Interviewer: What surface does this minibinder cover on its target, a DUF1540 domain-containing protein?

Designer: A short strand and the loops around it, a mix of exposed backbone, hydrophobic side chains and polar groups. All structures and binding effects here come from computation rather than measurement.

Interviewer: The target sequence is MEISSIASCDMTACSYNMKNQCHTFAITVGAHAECDTLYYRAKRQGGIEETEGKIGACIASECKFNERLECQAGRIDVGSHEAHADCKTFEPRA

The starting binder is GSSSKEIKIYIFPKPSENYKNLIVKVLDGESSLVFNLEFVREGGSWKVRPQNKSSRKKLDIKEIEKEVKSLSFEEVKKKAIEIILKKIQ

Backbone model:
């Protein structure tokens, strides 16, 4: 099963963000659909420019795309809100 | 027996000699726990960065860094997984 990728992220303050793309290998998404890998230390760029970031795990069990800690959406978008970066692809289960 | 846990280990083995990730997913009934660690090789030594709250709170990052400091990454992942599994007993 293929690991879902991060199509875009607009948290430009994150050290893994390059041109609205995530360049760490894998993020984790928390119980409230937030990226908890967010890294504010902009003194040094993190990650690897050639890497497309993946969703390594998600513990937001209320999301219909979450299957046993794995995101099944295929691609997600991450959007900033104040100091948080949230998965915008989240959809609650029926 | 002991309680049943499902453990899934995900390693991003892209061929960068100096940058690796390790994600450990633990399912225990309805409980879930995820560790996310970044390994960066600097000056011949691995540095370890926790990349989520559980890793920062529950793992002894200094212990892991000490134990893997000069290992090859194949040995790093084996040692790191061993340490993590002991912590979640």
């Amino acid at each position: 099963m293929e690991i879902s990728s991060i199509a875009s992220c607009d948290m430009t303050a994150c050290s893994y963000n390059m041109k609205n793309q995530c360049h760490t290998f894998a993020i984790t998404v928390g119980a409230h659909a937030e990226c908890d890998t967010l890294y504010y230390r902009a003194k040094r760029q993190g990650g690897i420019e050639e890497t497309e970031g993946k969703i390594g795990a998600c513990i937001a069990s209320e999301c219909k795309f979450n299957e046993r800690l794995e995101c099944q959406a295929g691609r997600i978008d991450v959007g900033s809100h104040e100091a948080h970066a949230d998965c915008k692809t989240f959809e609650p289960r029926a | 027996g002991s309680s049943s846990k499902e453990i899934k280990i995900y390693i991003f083995p892209k061929p960068s000699e100096n940058y690796k990730n390790l994600i450990v997913k633990v399912l225990d009934g309805e409980s879930s726990l995820v560790f996310n660690l970044e390994f960066v090789r600097e000056g011949g030594s691995w540095k370890v960065r926790p990349q989520n709250k559980s890793s920062r709170k529950k793992l002894d990052i200094k212990e892991i860094e000490k134990e893997v400091k000069s290992l090859s990454f194949e040995e790093v992942k084996k040692k790191a997984i061993e340490i993590i599994l002991k912590k979640i007993q």

The first variant is Glu6→Leu/Tyr19→Lys. Binder Glu6 forms a salt bridge with target Arg68, while Tyr19 hydrogen-bonds to target Thr24 and rests against Gly47 and Ile48. True or false: this costs predicted binding.

Designer: True, a great deal, and no reliable pose emerges. Losing either the charge pair or the aromatic ring could be responsible.

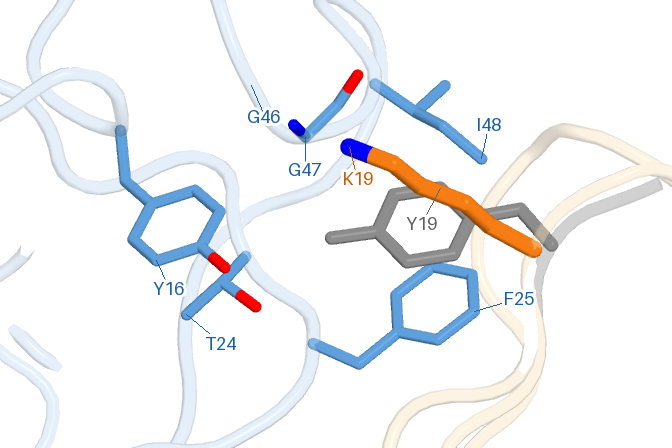
Tyr19→Lys on the earlier pose near Thr24, Gly47 and Ile48, with the old side chain gray, the new orange and target residues blue. Only one of the repeated predictions is pictured each time, with dashes for its possible hydrogen bonds; the text goes by what most predictions agree on, which may be fewer bonds.

Interviewer: Next is Tyr19→His/Ile23→Leu/Lys25→Glu, all in the second strand. Ile23 touches target Gly56. Lys25 hydrogen-bonds to that glycine's backbone, lies against Ala57 and Leu69, and pairs with Glu70. Which way does binding move?

Designer: Sharply downward in the prediction, with no dependable pose. An acid facing target Glu70 is one suspect among three.

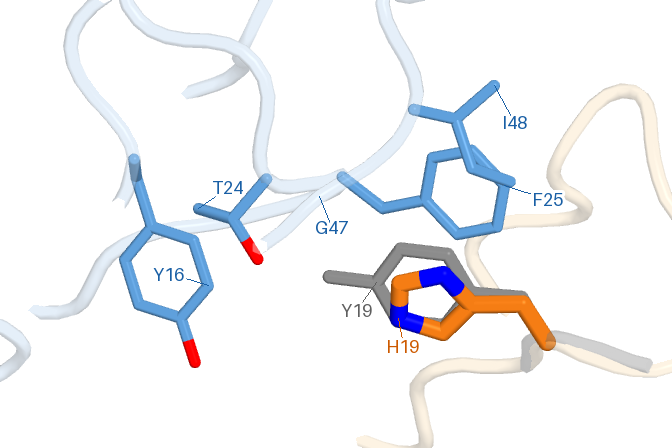
Tyr19→His on the earlier pose, near target Thr24, Phe25 and Ile48.

Interviewer: Would Glu6→Ile/Asn36→Leu/Arg56→Pro be a step backward? Besides Glu6, it replaces Asn36, which hydrogen-bonds to the target's Ala26 backbone and touches Thr28, and Arg56, which grazes target Asp36.

Designer: Yes, a large predicted one, leaving the placement uncertain. Leucine's side chain cannot hydrogen-bond, and proline may disrupt the binder's helix.

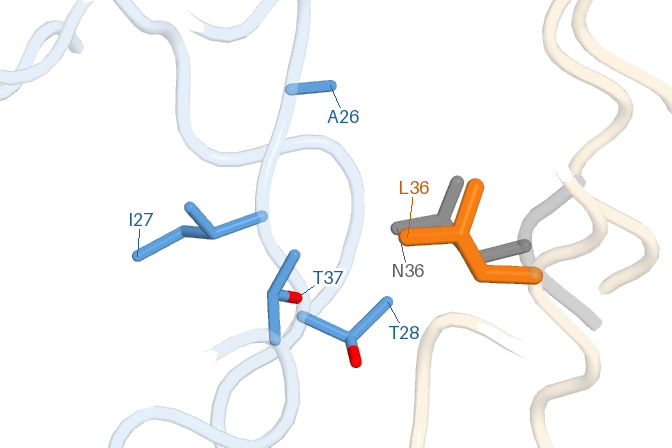
Asn36→Leu beside target Ala26 and Thr28.

Interviewer: In Leu27→Val/Glu38→Gln/Asn52→Tyr, the old residues respectively lie against target Arg68 and Leu69, hydrogen-bond to Tyr16, and brush Thr28 and Asp36. True or false: binding suffers.

Designer: True, the model loses binding. Glutamine keeps the hydrogen bond and tyrosine adds little, but valine reaches only Leu69. Binder Lys8 also loses its salt bridge to target Glu70, so a looser hold on that loop may explain it.

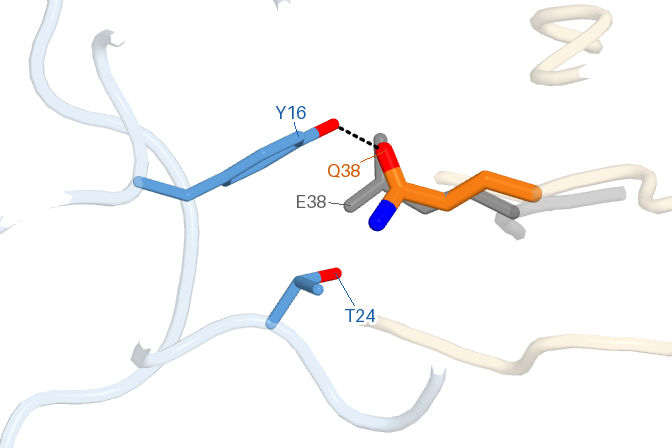
Glu38→Gln near target Tyr16 and Thr24.

Interviewer: Lys25→Glu/Arg49→Tyr changes the lysine facing target Glu70 and an arginine that skims Tyr39. Which direction?

Designer: Predicted binding falls steeply. Tyrosine still only skims. Binder Glu25 keeps target Leu69 but loses Gly56 and Ala57, and sits close to Glu70, where repulsion probably hurts.

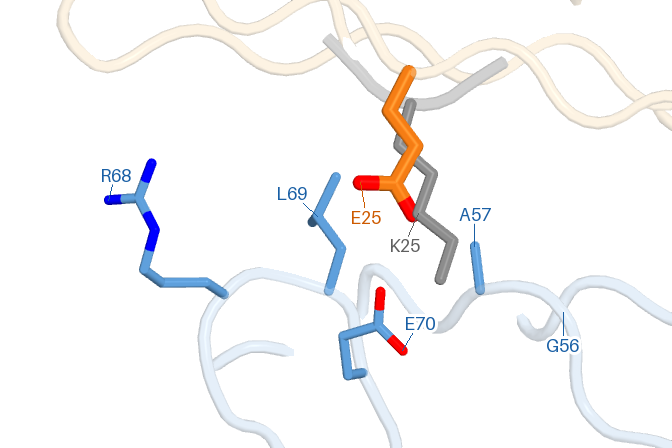
Lys25→Glu near target Gly56, Leu69 and Glu70.

Interviewer: Is Phe12→Trp/Glu42→Tyr a step backward? Phe12 nestles against target Ile3, Phe25, Ala26 and Lys54; Glu42 hardly reaches Arg44.

Designer: Yes, computed binding is far worse, with no trustworthy pose. Tryptophan may be too bulky for that patch, though its effect isn't isolated.

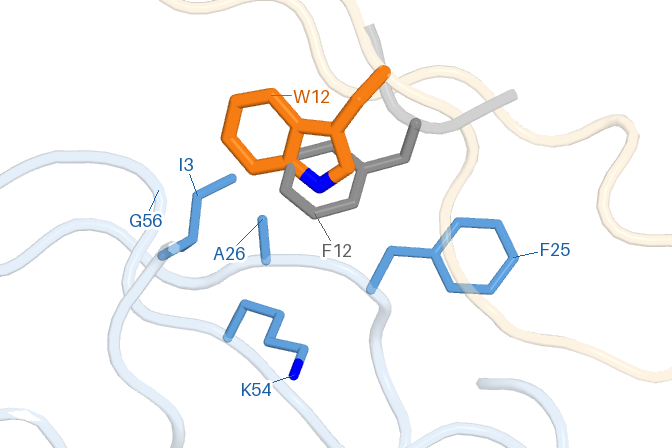
Phe12→Trp on the earlier pose, among target Ile3, Phe25, Ala26 and Lys54.

Interviewer: Lys25→Met/Val34→Phe replaces the lysine and a third-strand valine, both touching target Ala57, with the valine also on Ile59. True or false: binding is lost.

Designer: True, the predicted loss is large and the pose unresolved. Methionine gives up the lysine's polar contacts, and phenylalanine may crowd a spot that fits valine.

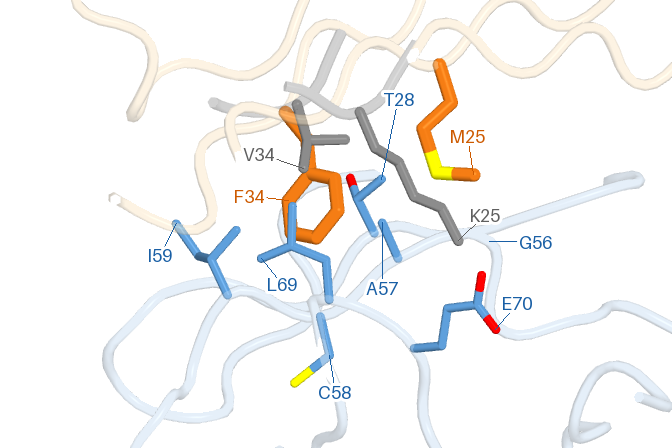
Lys25→Met/Val34→Phe on the earlier pose, near target Ala57, Ile59 and Leu69.

Interviewer: Where does Tyr19→Phe/Lys25→His take us? The old residues hydrogen-bond to target Thr24 and Gly56, respectively.

Designer: Far downward in the model, without a convincing pose. Phenylalanine lacks the hydroxyl and histidine lacks lysine's reach; either might matter.

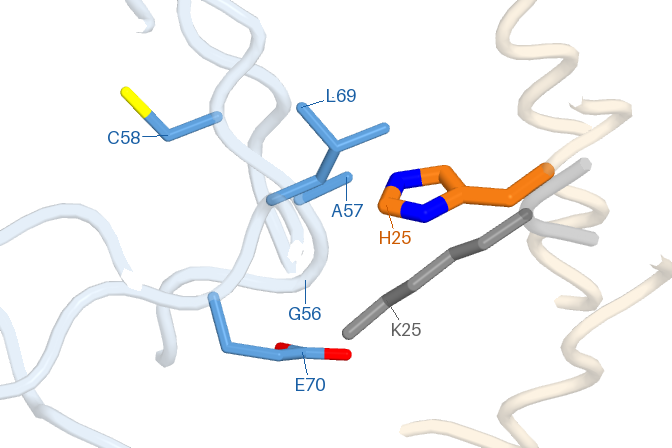
Lys25→His near target Gly56, Leu69 and Glu70.

Interviewer: Would Lys8→Arg/Lys25→Pro/Leu33→Ile set the binder back? Both lysines pair with target Glu70, and Leu33 has no consistent contact.

Designer: Yes, severely, by prediction, and no pose is credible. Two edits are conservative, but proline removes a backbone hydrogen-bond donor and probably distorts the second strand.

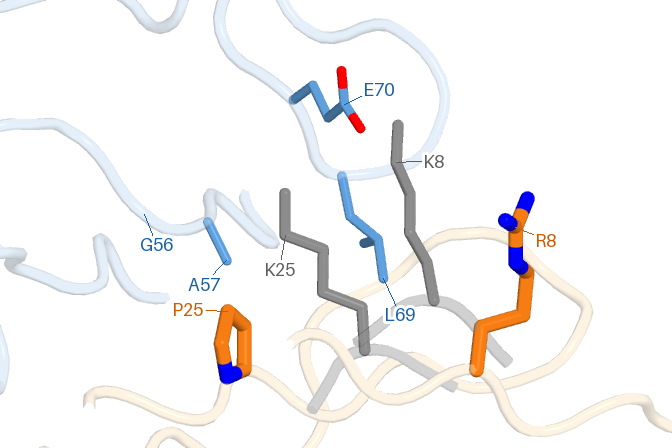
Lys25→Pro/Lys8→Arg on the earlier pose, near target Leu69 and Glu70.

Interviewer: Ser16→Leu/Arg49→Ala changes residues that lightly touch target Ile48 and Tyr39, respectively. True or false: it costs binding.

Designer: True, predicted binding drops. Leucine settles against Ile48, but alanine makes no lasting contact, and binder Gln51 loses its hydrogen bond to target Thr24. The arginine may help organize that polar region.

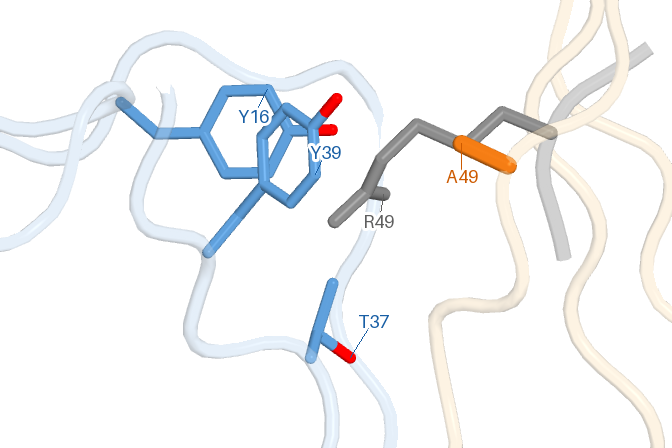
Arg49→Ala near target Tyr16, Thr37 and Tyr39.

Interviewer: Lys25→Ile/Glu38→Ser replaces the partners of target Glu70 and Tyr16. Which direction?

Designer: Nowhere; the prediction stays about flat, and the starting binder remains the best design so far. Serine loses contact, while isoleucine lies against target Ile59 and Leu69. The salt bridges from binder Glu6 and Lys8 disappear too, but Lys8 now touches Leu69 and binder Tyr10 hydrogen-bonds to the Arg68 backbone. These contacts seem to compensate, so lysine isn't indispensable at position 25.

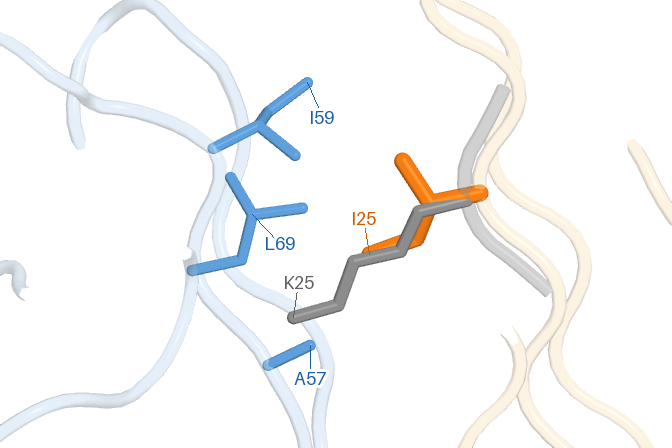
Lys25→Ile with the old binder laid onto the new pose, near target Ala57, Ile59 and Leu69.

Interviewer: Is Asn52→Met/Lys53→Leu a step backward? Both old residues graze target Asp36, and Asn52 also grazes Thr28.

Designer: Yes, modelled binding worsens. Neither replacement gains contact, and binder Gln51 loses its backbone hydrogen bond to target Thr37. Greasy side chains probably suit this polar edge poorly.

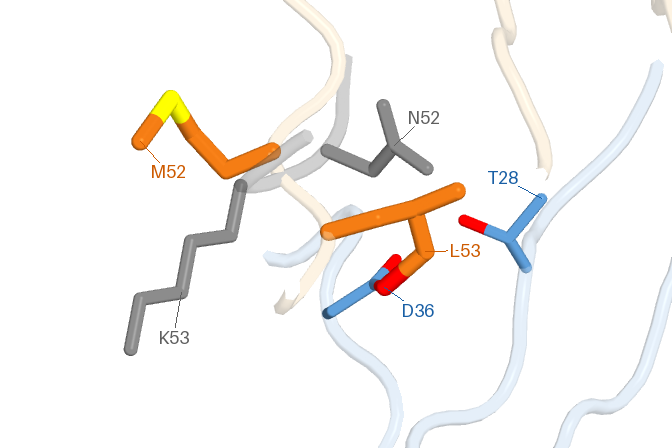
Asn52→Met/Lys53→Leu near target Thr28 and Asp36.

Interviewer: Now Asn21→Glu/Gln51→Ser. Asn21 leans on target Phe25, and Gln51, in a loop, hydrogen-bonds to Tyr16, Thr24 and Thr37. True or false: binding weakens.

Designer: True, in the prediction. Glutamate gains a hydrogen bond to the target's Ala26 backbone, but binder Asn36 loses its own. Serine makes none of glutamine's hydrogen bonds, probably because it is too short.

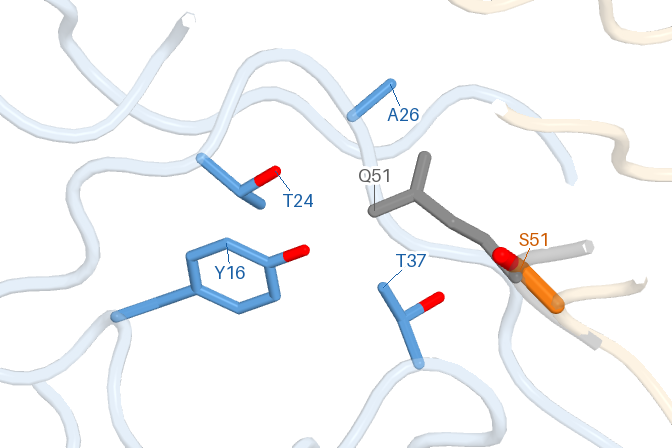
Gln51→Ser among target Tyr16, Thr24, Ala26 and Thr37.

Interviewer: Val26→Arg/Gln51→Asn changes that glutamine and a valine only fleetingly touching target Leu69. Which way?

Designer: Upward, by prediction, making this the best design so far. Arginine stays marginal. Asparagine keeps the bonds to target Tyr16 and Thr37, though not Thr24, while binder Ile23 and Glu38 gain packing on target Ala26 and Tyr16. A shorter amide may let the surfaces sit closer, though arginine could contribute.

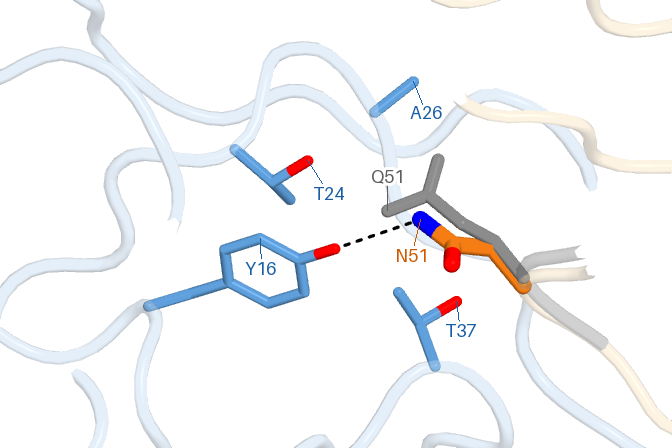
Gln51→Asn among target Tyr16, Thr24, Ala26 and Thr37.

Interviewer: On that design, would Phe12→Leu/Lys14→Leu/Asn52→Ser be a step backward? Phe12 covers the patch around target Phe25, Lys14 brushes that ring, and Asn52 brushes Thr28 and Asp36.

Designer: No, a predicted step forward, and all three edits are kept. Both leucines press on target Phe25, although Leu12 touches fewer residues than phenylalanine did. Serine fits against target Thr28, which gains a hydrogen bond from binder Asn36. Shared coverage of the ring and a smaller loop residue may both help.

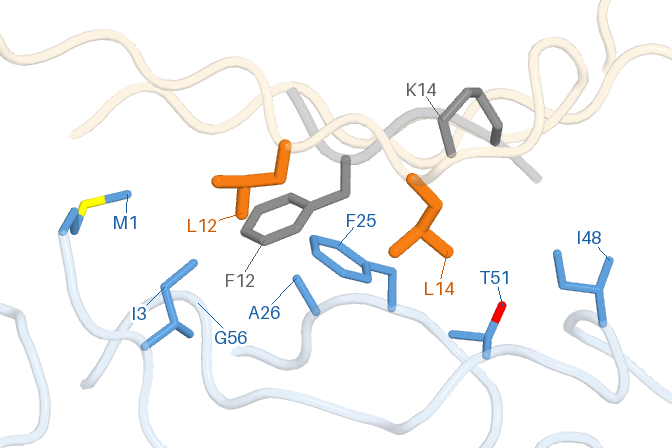
Phe12→Leu/Lys14→Leu near target Ile3, Phe25 and Ile48.

Interviewer: Pro13→Ser/Val40→Lys changes two strand residues with no regular target contact. True or false: it costs binding.

Designer: False; computed binding improves, and this becomes the best design so far. Lysine reaches the target's Gly47 backbone with a hydrogen bond, and serine grazes Phe25. Binder Leu14 also gains contact with target Ile48, perhaps because removing proline frees the neighboring backbone.

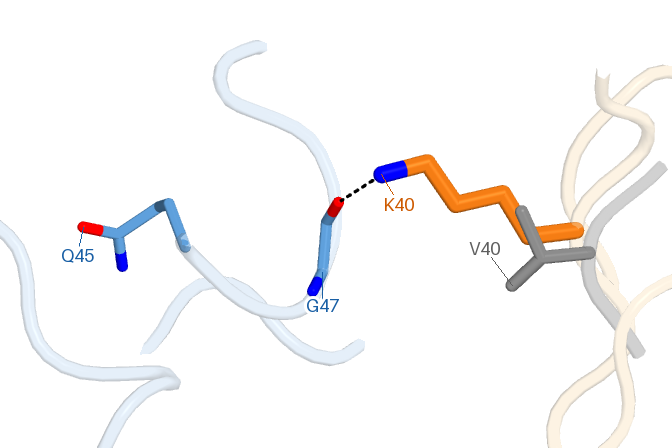
Val40→Lys near target Gln45 and Gly47.

Interviewer: What about Lys8→Glu/Asn21→Ser/Ser32→Val? Lys8 now sits near the like-charged target Arg68, Asn21 touches Phe25 and Ala26, and Ser32 touches Leu69. Up or down?

Designer: Down, in the model. Glutamate pairs with target Arg68 but approaches Glu70, which loses its bonds to binder Tyr10 and Lys25. Valine keeps Leu69, while serine gives up Ala26. The new charge pair apparently cannot offset the losses.

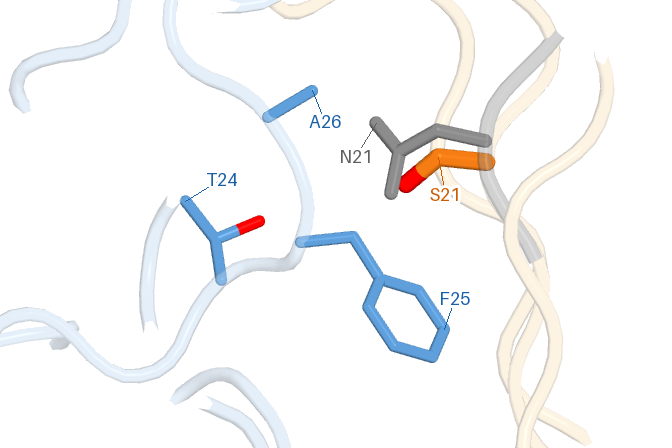
Asn21→Ser, from the triple edit, near target Thr24, Phe25 and Ala26.

Interviewer: Would Asn21→Ser/Ser32→Val, replacing those same contacts with Lys8 intact, be a step backward?

Designer: Yes, predicted binding worsens, so the decline doesn't require Lys8→Glu. Despite new bonds to target Asp36, both variants lose serine's reach to Ala26 and binder Asn51's hydrogen bond to its backbone. Asn21 may support that network, though valine could share the blame.

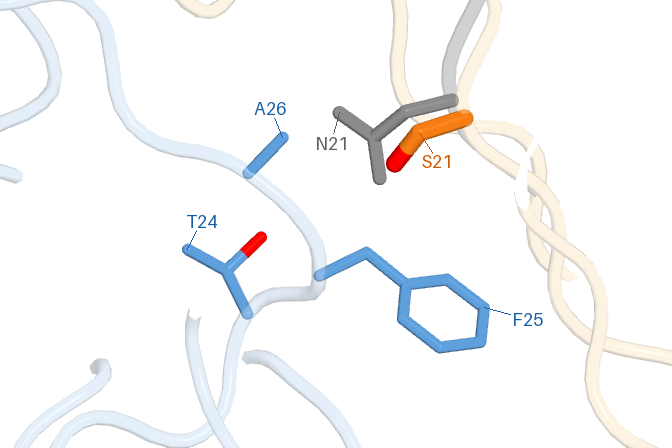
Asn21→Ser, from the double edit, near target Thr24, Phe25 and Ala26.

Interviewer: Which design comes out best overall?

Designer: The one carrying Phe12→Leu/Pro13→Ser/Lys14→Leu/Val26→Arg/Val40→Lys/Gln51→Asn/Asn52→Ser. It is predicted to bind far better than the start, with a confidently modelled interface.

Its sequence is GSSSKEIKIYILSLPSENYKNLIVKRLDGESSLVFNLEFKREGGSWKVRPNSKSSRKKLDIKEIEKEVKSLSFEEVKKKAIEIILKKIQ

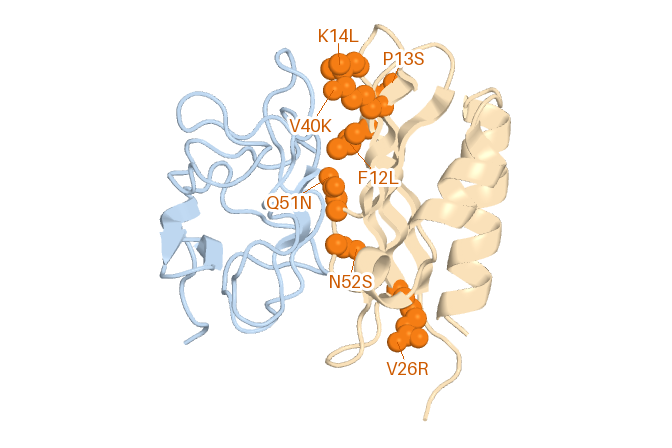
The final complex, with the target pale blue, the binder pale orange and side chains that differ from the start as orange spheres.

Interviewer: What does this target want from a binder?

Designer: The predictions favor leucines at binder positions 12 and 14 against target Phe25, with Tyr19 covering Ile48 and bonding to Thr24. They favor asparagines at 21, 36 and 51 around target Ala26, a small serine at 52 beside Thr28, and a lysine at 40 reaching the Gly47 backbone. Around target Ala57 and Leu69, they favor Leu27, Val34 and a lysine at 25, where isoleucine also appears tolerable.

They disfavor an acid at 25 facing target Glu70, larger rings at 12 or 34, serine at 21 or 51, greasy residues at 52 and 53, and new prolines in strands or helices. Since the edits come in groups, each preference remains an inference.